Substitutions in a nanobody against a FecR domain protein

The target was a bacterial FecR protein domain-containing protein: MNDLRNIVSALVVSVFAWAPLMSHAQTEPVGFVKTVKGEAWITTAGQRVPAQLGTPVMQGSQLKTGPAGTLGVTFKDNTVMSFGPDTEMTVDEYLYAPAQGQLKLGTRLAKGSLNYVSGMLAKLKPEAVTVKTPGGIIGVRGTQFAATVQETP

The starting nanobody, numbered sequentially and not by an antibody scheme, was: QVQLVESGGGLVQAGGSLRLSCAASGFISTILAIGWYRQAPGKQRELVAAIDSDGMTMYADFVEGRFTISRGNAKNTVYLQMNSLSVEDTAVYYCATVEPGPGARDRRYWGQGTQVTVSS

This is the structural model for those sequences.
Amino acid sequence: MNDLRNIVSALVVSVFAWAPLMSHAQTEPVGFVKTVKGEAWITTAGQRVPAQLGTPVMQGSQLKTGPAGTLGVTFKDNTVMSFGPDTEMTVDEYLYAPAQGQLKLGTRLAKGSLNYVSGMLAKLKPEAVTVKTPGGIIGVRGTQFAATVQETP
Amino acid sequence: QVQLVESGGGLVQAGGSLRLSCAASGFISTILAIGWYRQAPGKQRELVAAIDSDGMTMYADFVEGRFTISRGNAKNTVYLQMNSLSVEDTAVYYCATVEPGPGARDRRYWGQGTQVTVSS
Repeated sequence: MNDLRNIVSALVVSVFAWAPLMSHAQTEPVGFVKTVKGEAWITTAGQRVPAQLGTPVMQGSQLKTGPAGTLGVTFKDNTVMSFGPDTEMTVDEYLYAPAQGQLKLGTRLAKGSLNYVSGMLAKLKPEAVTVKTPGGIIGVRGTQFAATVQETP
Repeated sequence: QVQLVESGGGLVQAGGSLRLSCAASGFISTILAIGWYRQAPGKQRELVAAIDSDGMTMYADFVEGRFTISRGNAKNTVYLQMNSLSVEDTAVYYCATVEPGPGARDRRYWGQGTQVTVSS
């Protein structure tokens, strides 16, 4: 009497190998570190890394500079953000799909300083760019602006 | 103020080429970028390509390398070279820009559009 049960066992093995590829992270970097001096860090999904040339910046990343640190990031649309010492900033939203009218760059500057140079996103839709600070929301104006959050005593 | 005038539209057979021009006038020194948009019947207006004051370009994914945006020597004219045209490219093509204003008073300017019709 041959084993009808053995035929069933063979079907189980071939299916599993590659289904987990669907669990890969689907987010792409929204920008990259282009300059760094002193100490600076990028925290993404709870993972803090020292900022170096080429370090990726993701939606949701927190960027931080030390007391003598500076950091420069270039985004996919050529927006350039430069951060002075003692800066904390989060990239809350980044959408750059201009053919579908989906343009958004929302950031939060909790402390420190930002120098912002407009890329294509802001040049096409300046109202899509916001910088939230403890003192209010700053919109993009022109090709370049600076913002500073005053320190607490 | 900025005025934009498109030209170069027309009827072309599938696989053919057209070159669109966008001539800007008025206070053009404050223009940060000029974009080409298109609107087919029953569809929403969509960005096709853009070029900024530094010469950086972007293209919508559906362009697939077929179109090239460029500036003229005087920087007041922007061209859209469209090659390998298909019926799906049939639309009114507009150029547009944003002029930064004092305070939060950005202004959007559109041309009147030029018709592109691709026949099979």

Every structure described here, like every gain or loss in binding, was a computational estimate and not a measurement.

The first design, I28T with P100L, gained predicted affinity over the start. Neither side chain at CDR1 position 28 made steady contact with the target. In CDR3, proline had only grazed target G142, whereas leucine lay against both G142 and P126, although binder A60 lost contact with target A99. Leucine's longer nonpolar reach was a plausible cause, but the substitutions were not tested separately. Both were kept, and this design became the reference, the one to build on and compare against.

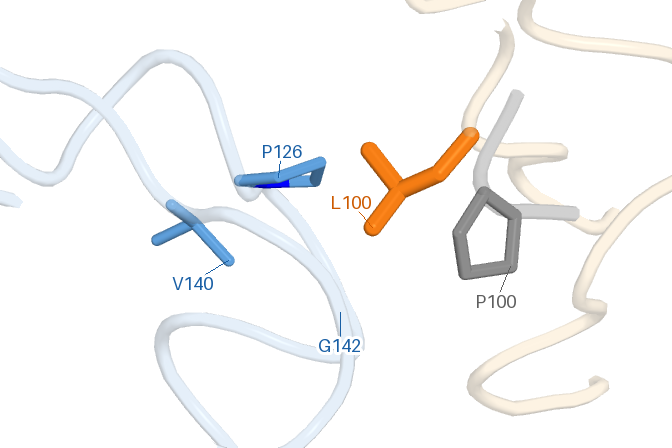
P100L beside target P126, V140 and G142, with the old side chain gray, the new one orange and target residues blue. Throughout, dashed lines are the polar contacts of just the one model drawn; a bond that most other predictions lack is treated as absent in the text.

For the D52I design, predicted binding strength shrank sharply. The CDR2 aspartate had rested against target M120 and K123, forming a salt bridge with the lysine. The variant could not be placed reliably on the target. Since isoleucine carries no charge, loss of the salt bridge was the likely reason.

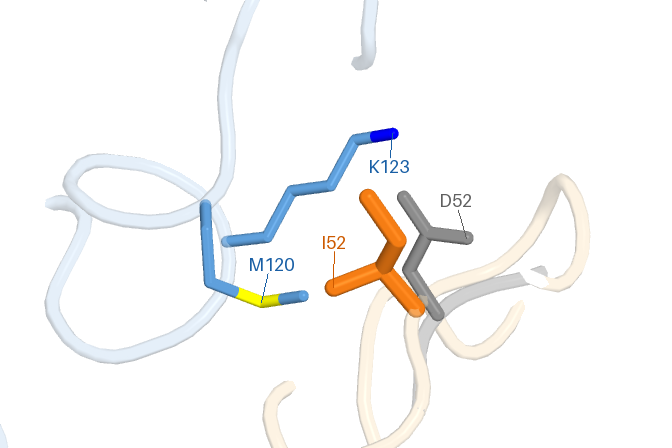
D52I overlaid on the earlier pose, with target M120 and K123.

Against the target, the A50L and V98T design was predicted to perform far worse than the reference. Binder A50 had brushed target M120 and L124, and binder V98 had met target P126. No dependable complex emerged. Leucine may have crowded a tight space, or threonine's hydroxyl may have suited the proline ring poorly.

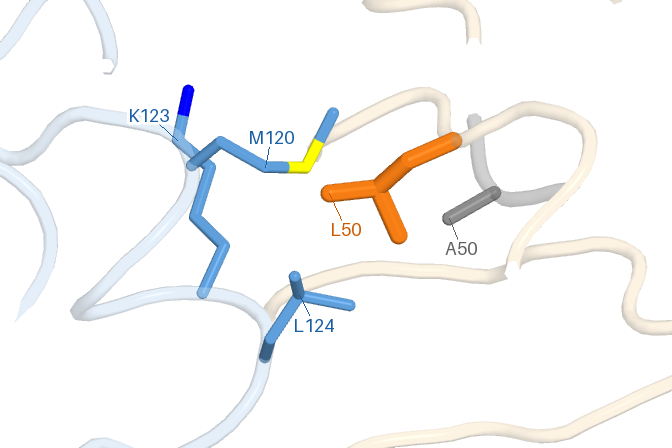
A50L near target M120, K123 and L124.

Computed against the reference, L32D with A33V was negative for binding. Both CDR1 positions still touched target K123; the aspartate added a salt bridge to it, and the valine also reached target M120. However, binder D54 lost its own bridge to K123, binder D52 lost its packing there, and binder L47 lost a backbone hydrogen bond to target A99, which binder A60 now touched again. The new charge pair seemed to replace an existing one.

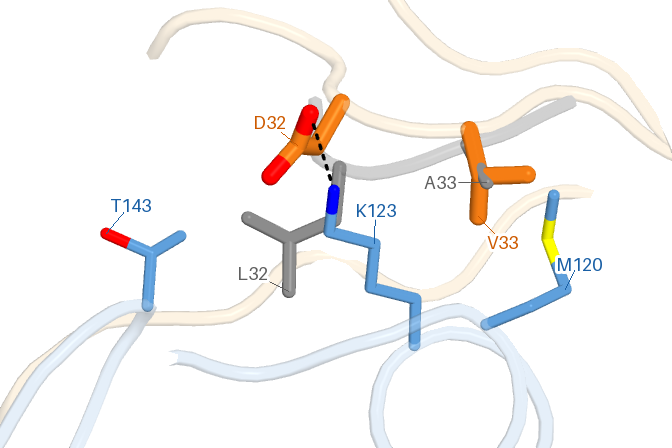
L32D and A33V with target M120, K123 and T143, the old binder overlaid on the new pose.

On the next prediction, D106T made binding stronger. The CDR3 aspartate had leaned on target P126 while holding its negative charge close to target E127. Threonine kept the proline contact and hydrogen-bonded to the glutamate, and binder L47 and V98 both gained contact with target L124. This single substitution probably helped by trading repulsion for a compatible polar contact, and it joined the reference.

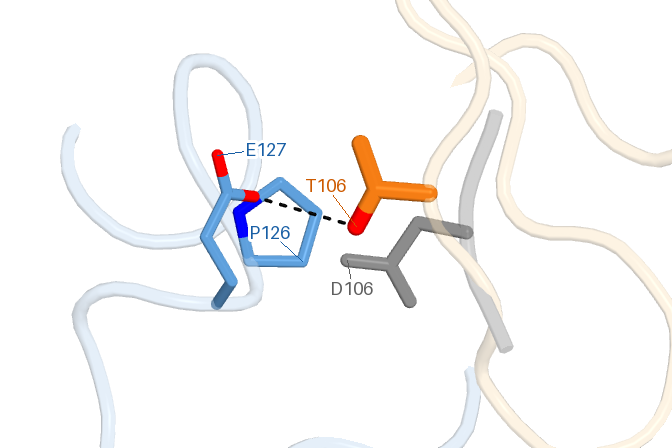
D106T beside target P126 and E127.

The L100Y and A104G design lost predicted affinity. Leucine had contacted target P126, R141 and G142; tyrosine exchanged R141 for V140 and hydrogen-bonded to the G142 backbone. Glycine gave up alanine's light touch on target V140 and R141. An added hydrogen bond was therefore no guarantee of improvement, and the reference stood.

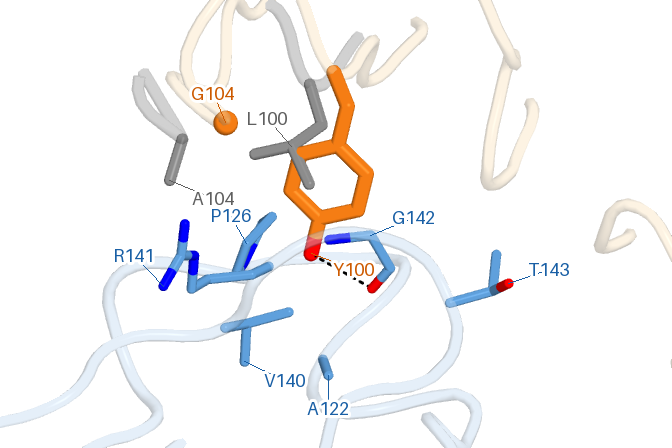
L100Y and A104G among target P126, V140, R141 and G142.

With L32E and L100P, the modelled strength of binding fell. Glutamate touched target T143 as well as K123 but formed no salt bridge. Proline lost leucine's contacts with target P126, R141 and G142, and binder L47 and V98 came away from target L124. Reduced nonpolar packing was a reasonable explanation, though either substitution could have contributed.

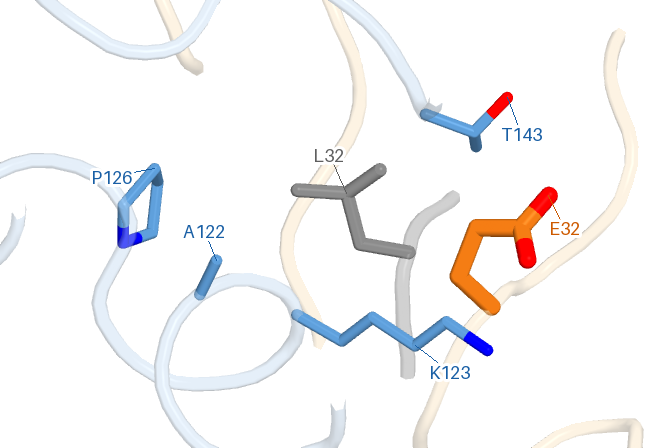
L32E near target A122, K123, P126 and T143.

The T106L and R108M design performed far worse than the reference in prediction, and its placement on the target was uncertain. Binder T106 had hydrogen-bonded to target E127, while binder R108 had made a salt bridge to that glutamate and a hydrogen bond to the backbone of target L124. The nonpolar replacements presumably left these groups without partners.

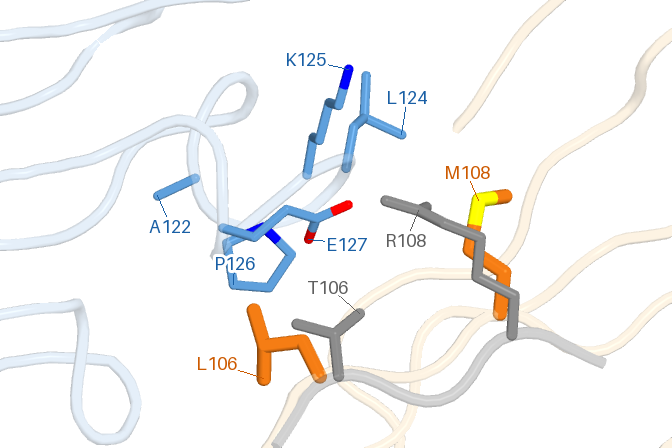
T106L and R108M overlaid on the earlier pose, with target L124, P126 and E127.

Set against the reference, A50Y with L100M was computed to be strongly negative for binding. No trustworthy arrangement showed whether methionine could keep leucine's contacts around target P126 and G142. As with A50L, a larger residue had replaced the alanine beside target M120 and L124, which again suggested crowding.

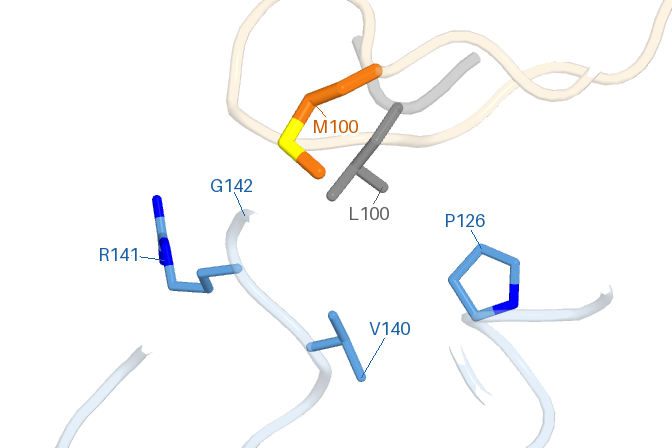
L100M beside target P126, V140, R141 and G142.

As modelled, M56Y with R108E made binding much weaker, and no clear binding position was found. Binder M56 had only skimmed target N78 and M120. The charge reversal at binder position 108 would have turned the salt bridge with target E127 into a repulsion, although an effect of the bulky tyrosine could not be excluded.

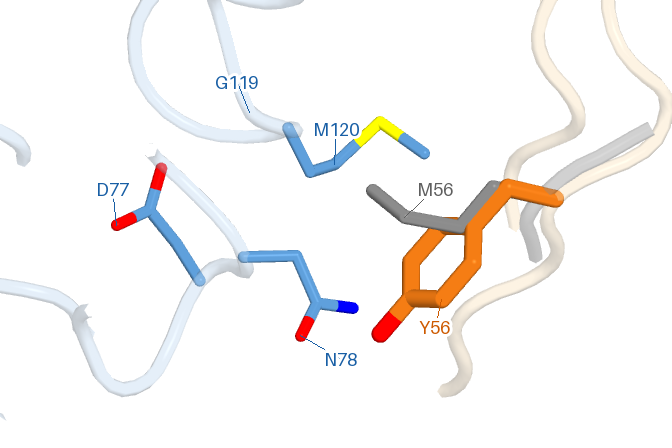
M56Y overlaid on the earlier pose, with target D77, N78, G119 and M120.

The G101F and A104G design brought a gain in predicted affinity. Neither glycine nor phenylalanine at CDR3 position 101 held a steady target contact, and binder G104 grazed target V140 where alanine had also grazed R141. Binder L32 gained contact with target P126, while binder V98 lost target L124. These contacts did not explain the gain, which may have reflected a change in loop shape. Both substitutions entered the reference.

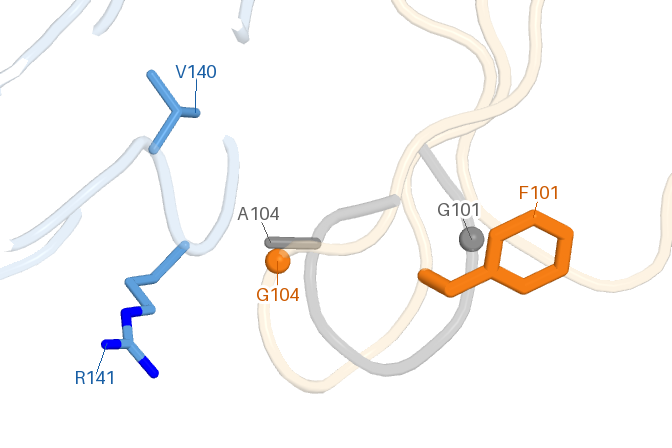
G101F and A104G near target V140 and R141.

For A33G with A50Q, expected binding strength dropped steeply, and the model gave no reliable complex. Glycine removed the small side chain beside target K123, and glutamine added bulk near target M120 and L124. Aliphatic, aromatic and polar replacements of binder A50 had all fared badly, hinting at a size limit, though each came with another substitution.

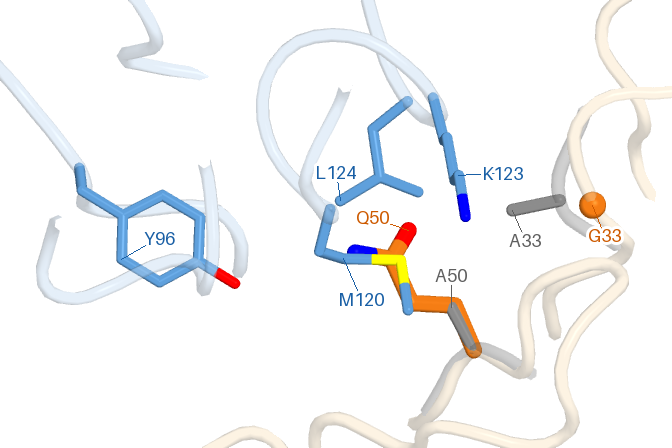
A33G and A50Q overlaid on the earlier pose, with target Y96, M120, K123 and L124.

Against the target, the D52E and T57V design was predicted to do worse than the reference. Glutamate retained the contacts with target M120 and K123, salt bridge included, and valine skimmed M120 as threonine had. Binder A33 even gained a backbone hydrogen bond to target K123, and binder M56 settled against target N78. The contacts left this loss unexplained, although the shorter acid may have fitted better.

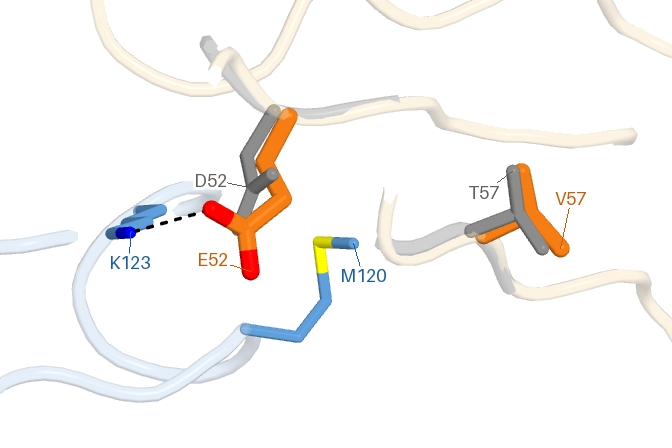
D52E and T57V beside target M120 and K123.

The computed effect of D52Y with R108E was strongly negative for binding relative to the reference. The variant had no convincing placement, plausibly because it removed the acid paired with target K123 and also reversed the charge facing target E127.

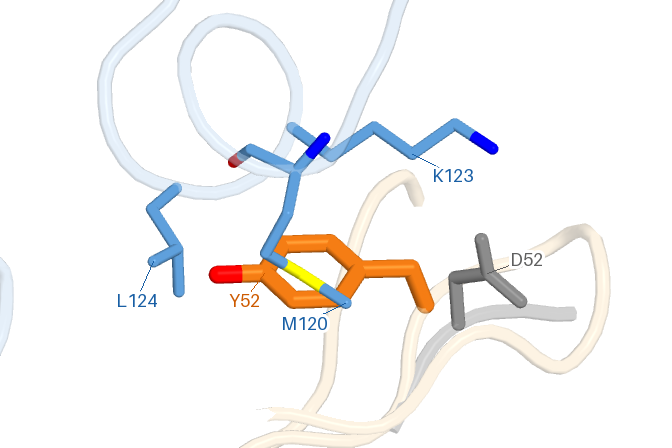
D52Y overlaid on the earlier pose, with target M120, K123 and L124.

M56L with G104L was predicted to make binding weaker. Binder L56 sat more fully against target M120 than methionine had, and binder L104 reached target G139 and R141 where glycine had grazed V140. Meanwhile, binder L100 gained target P126 but lost G142. The added bulk may have shifted CDR3 unfavorably.

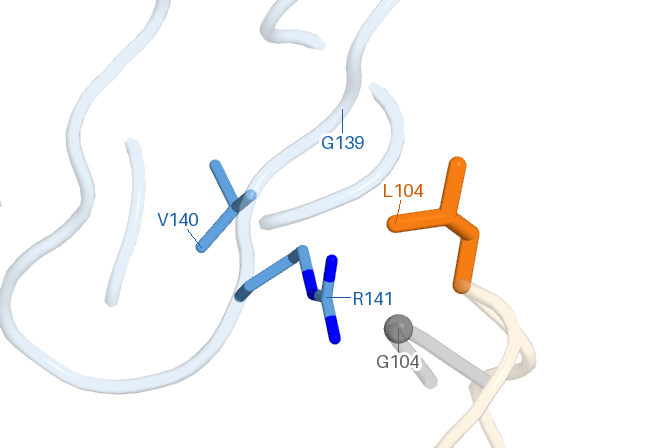
G104L near target G139, V140 and R141.

The L32E and M58L design showed a loss of predicted affinity. Glutamate kept target K123, again without a salt bridge, and exchanged target P126 for T143. In CDR2, methionine had spanned target P98 and M120, but leucine reached only P98, and binder L47 lost target L124. Both substitutions appeared to thin the nonpolar packing.

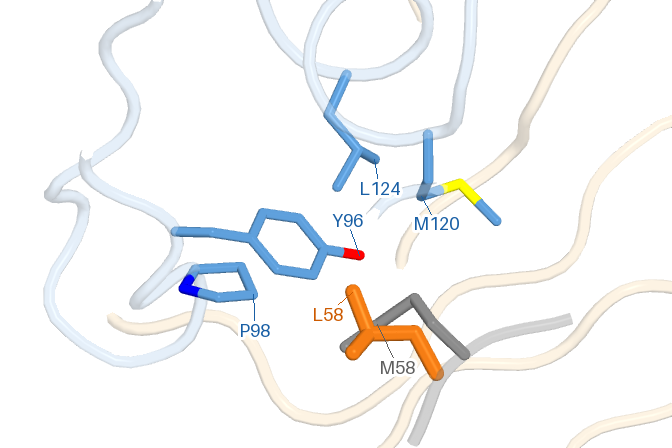
M58L among target Y96, P98, M120 and L124.

When M58L was paired with V98G, computed binding strength shrank greatly, and no secure position on the target was found. Glycine removed the side chain that had met target P126, perhaps loosening CDR3 as well, on top of any cost from the shorter residue at binder position 58.

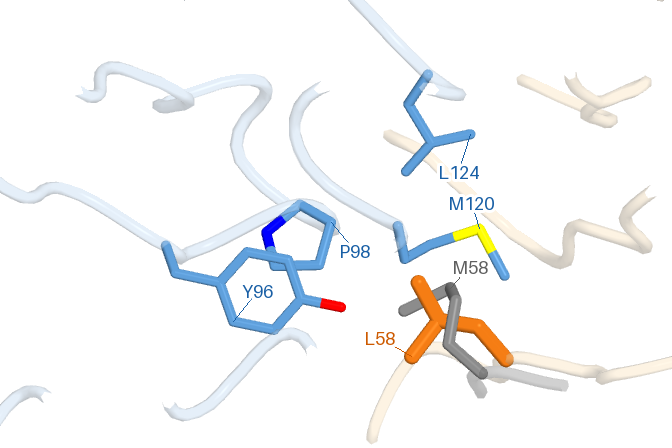
M58L with target Y96, P98, M120 and L124.

The M56L and L100R design was predicted to perform far worse than the reference. Leucine lay against target N78 and M120, which methionine had only brushed, and arginine kept the contact with target G142. Binder L32 lost target P126. Such modest changes did not account for so large a loss, though a positive charge near target R141 may have been unfavorable.

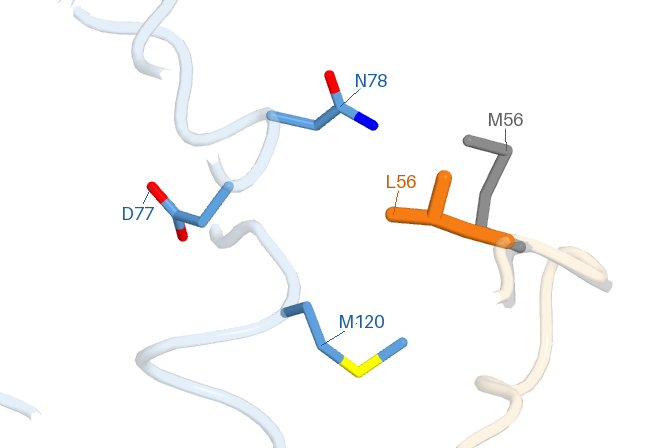
M56L beside target D77, N78 and M120.

The best design overall carried I28T, P100L, G101F, A104G and D106T, and was predicted to bind far better than the start: QVQLVESGGGLVQAGGSLRLSCAASGFTSTILAIGWYRQAPGKQRELVAAIDSDGMTMYADFVEGRFTISRGNAKNTVYLQMNSLSVEDTAVYYCATVELFPGGRTRRYWGQGTQVTVSS

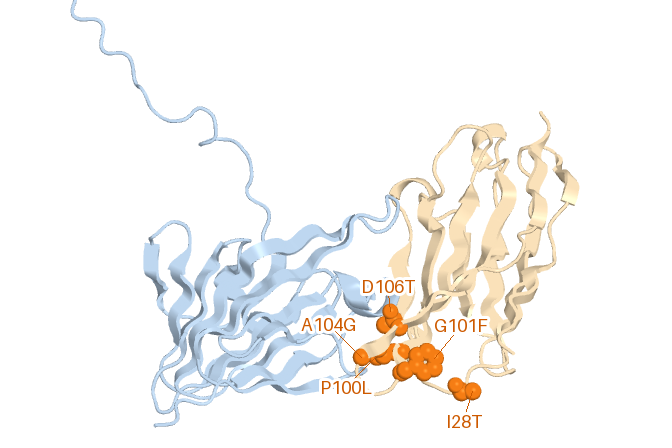
The final complex, with the target pale blue, the binder pale orange and side chains that differ from the start as orange spheres.

Taken together, the predictions favored a binder that complemented the charges of target K123 and E127. Binder D52 and D54 paired with the lysine, while binder R108 paired with the glutamate and hydrogen-bonded to the backbone of target L124. The clearest evidence came from single substitutions, which favored aspartate over isoleucine at binder position 52 and neutral threonine over aspartate at 106, although the threonine's hydrogen bond was not evident in the final complex.

Around those charges, the predictions favored nonpolar packing: binder L32 and A33 against target K123, binder M58 across target P98 and M120, binder V98 against target P126, and binder L100 against target G142. Framework L47 contacted target P98, A99 and L124. Binder T28, F101 and G104 belonged to favored designs, but their individual roles remained unresolved.

Mostly on the evidence of paired substitutions, the predictions disfavored enlarging binder A50, placing an acid at 32, shortening M58, replacing V98 or L100, and removing or reversing the charge of R108. Extra contacts often came with weaker predicted binding, so preserving the existing charge pairs and packing appeared to matter more than adding to them.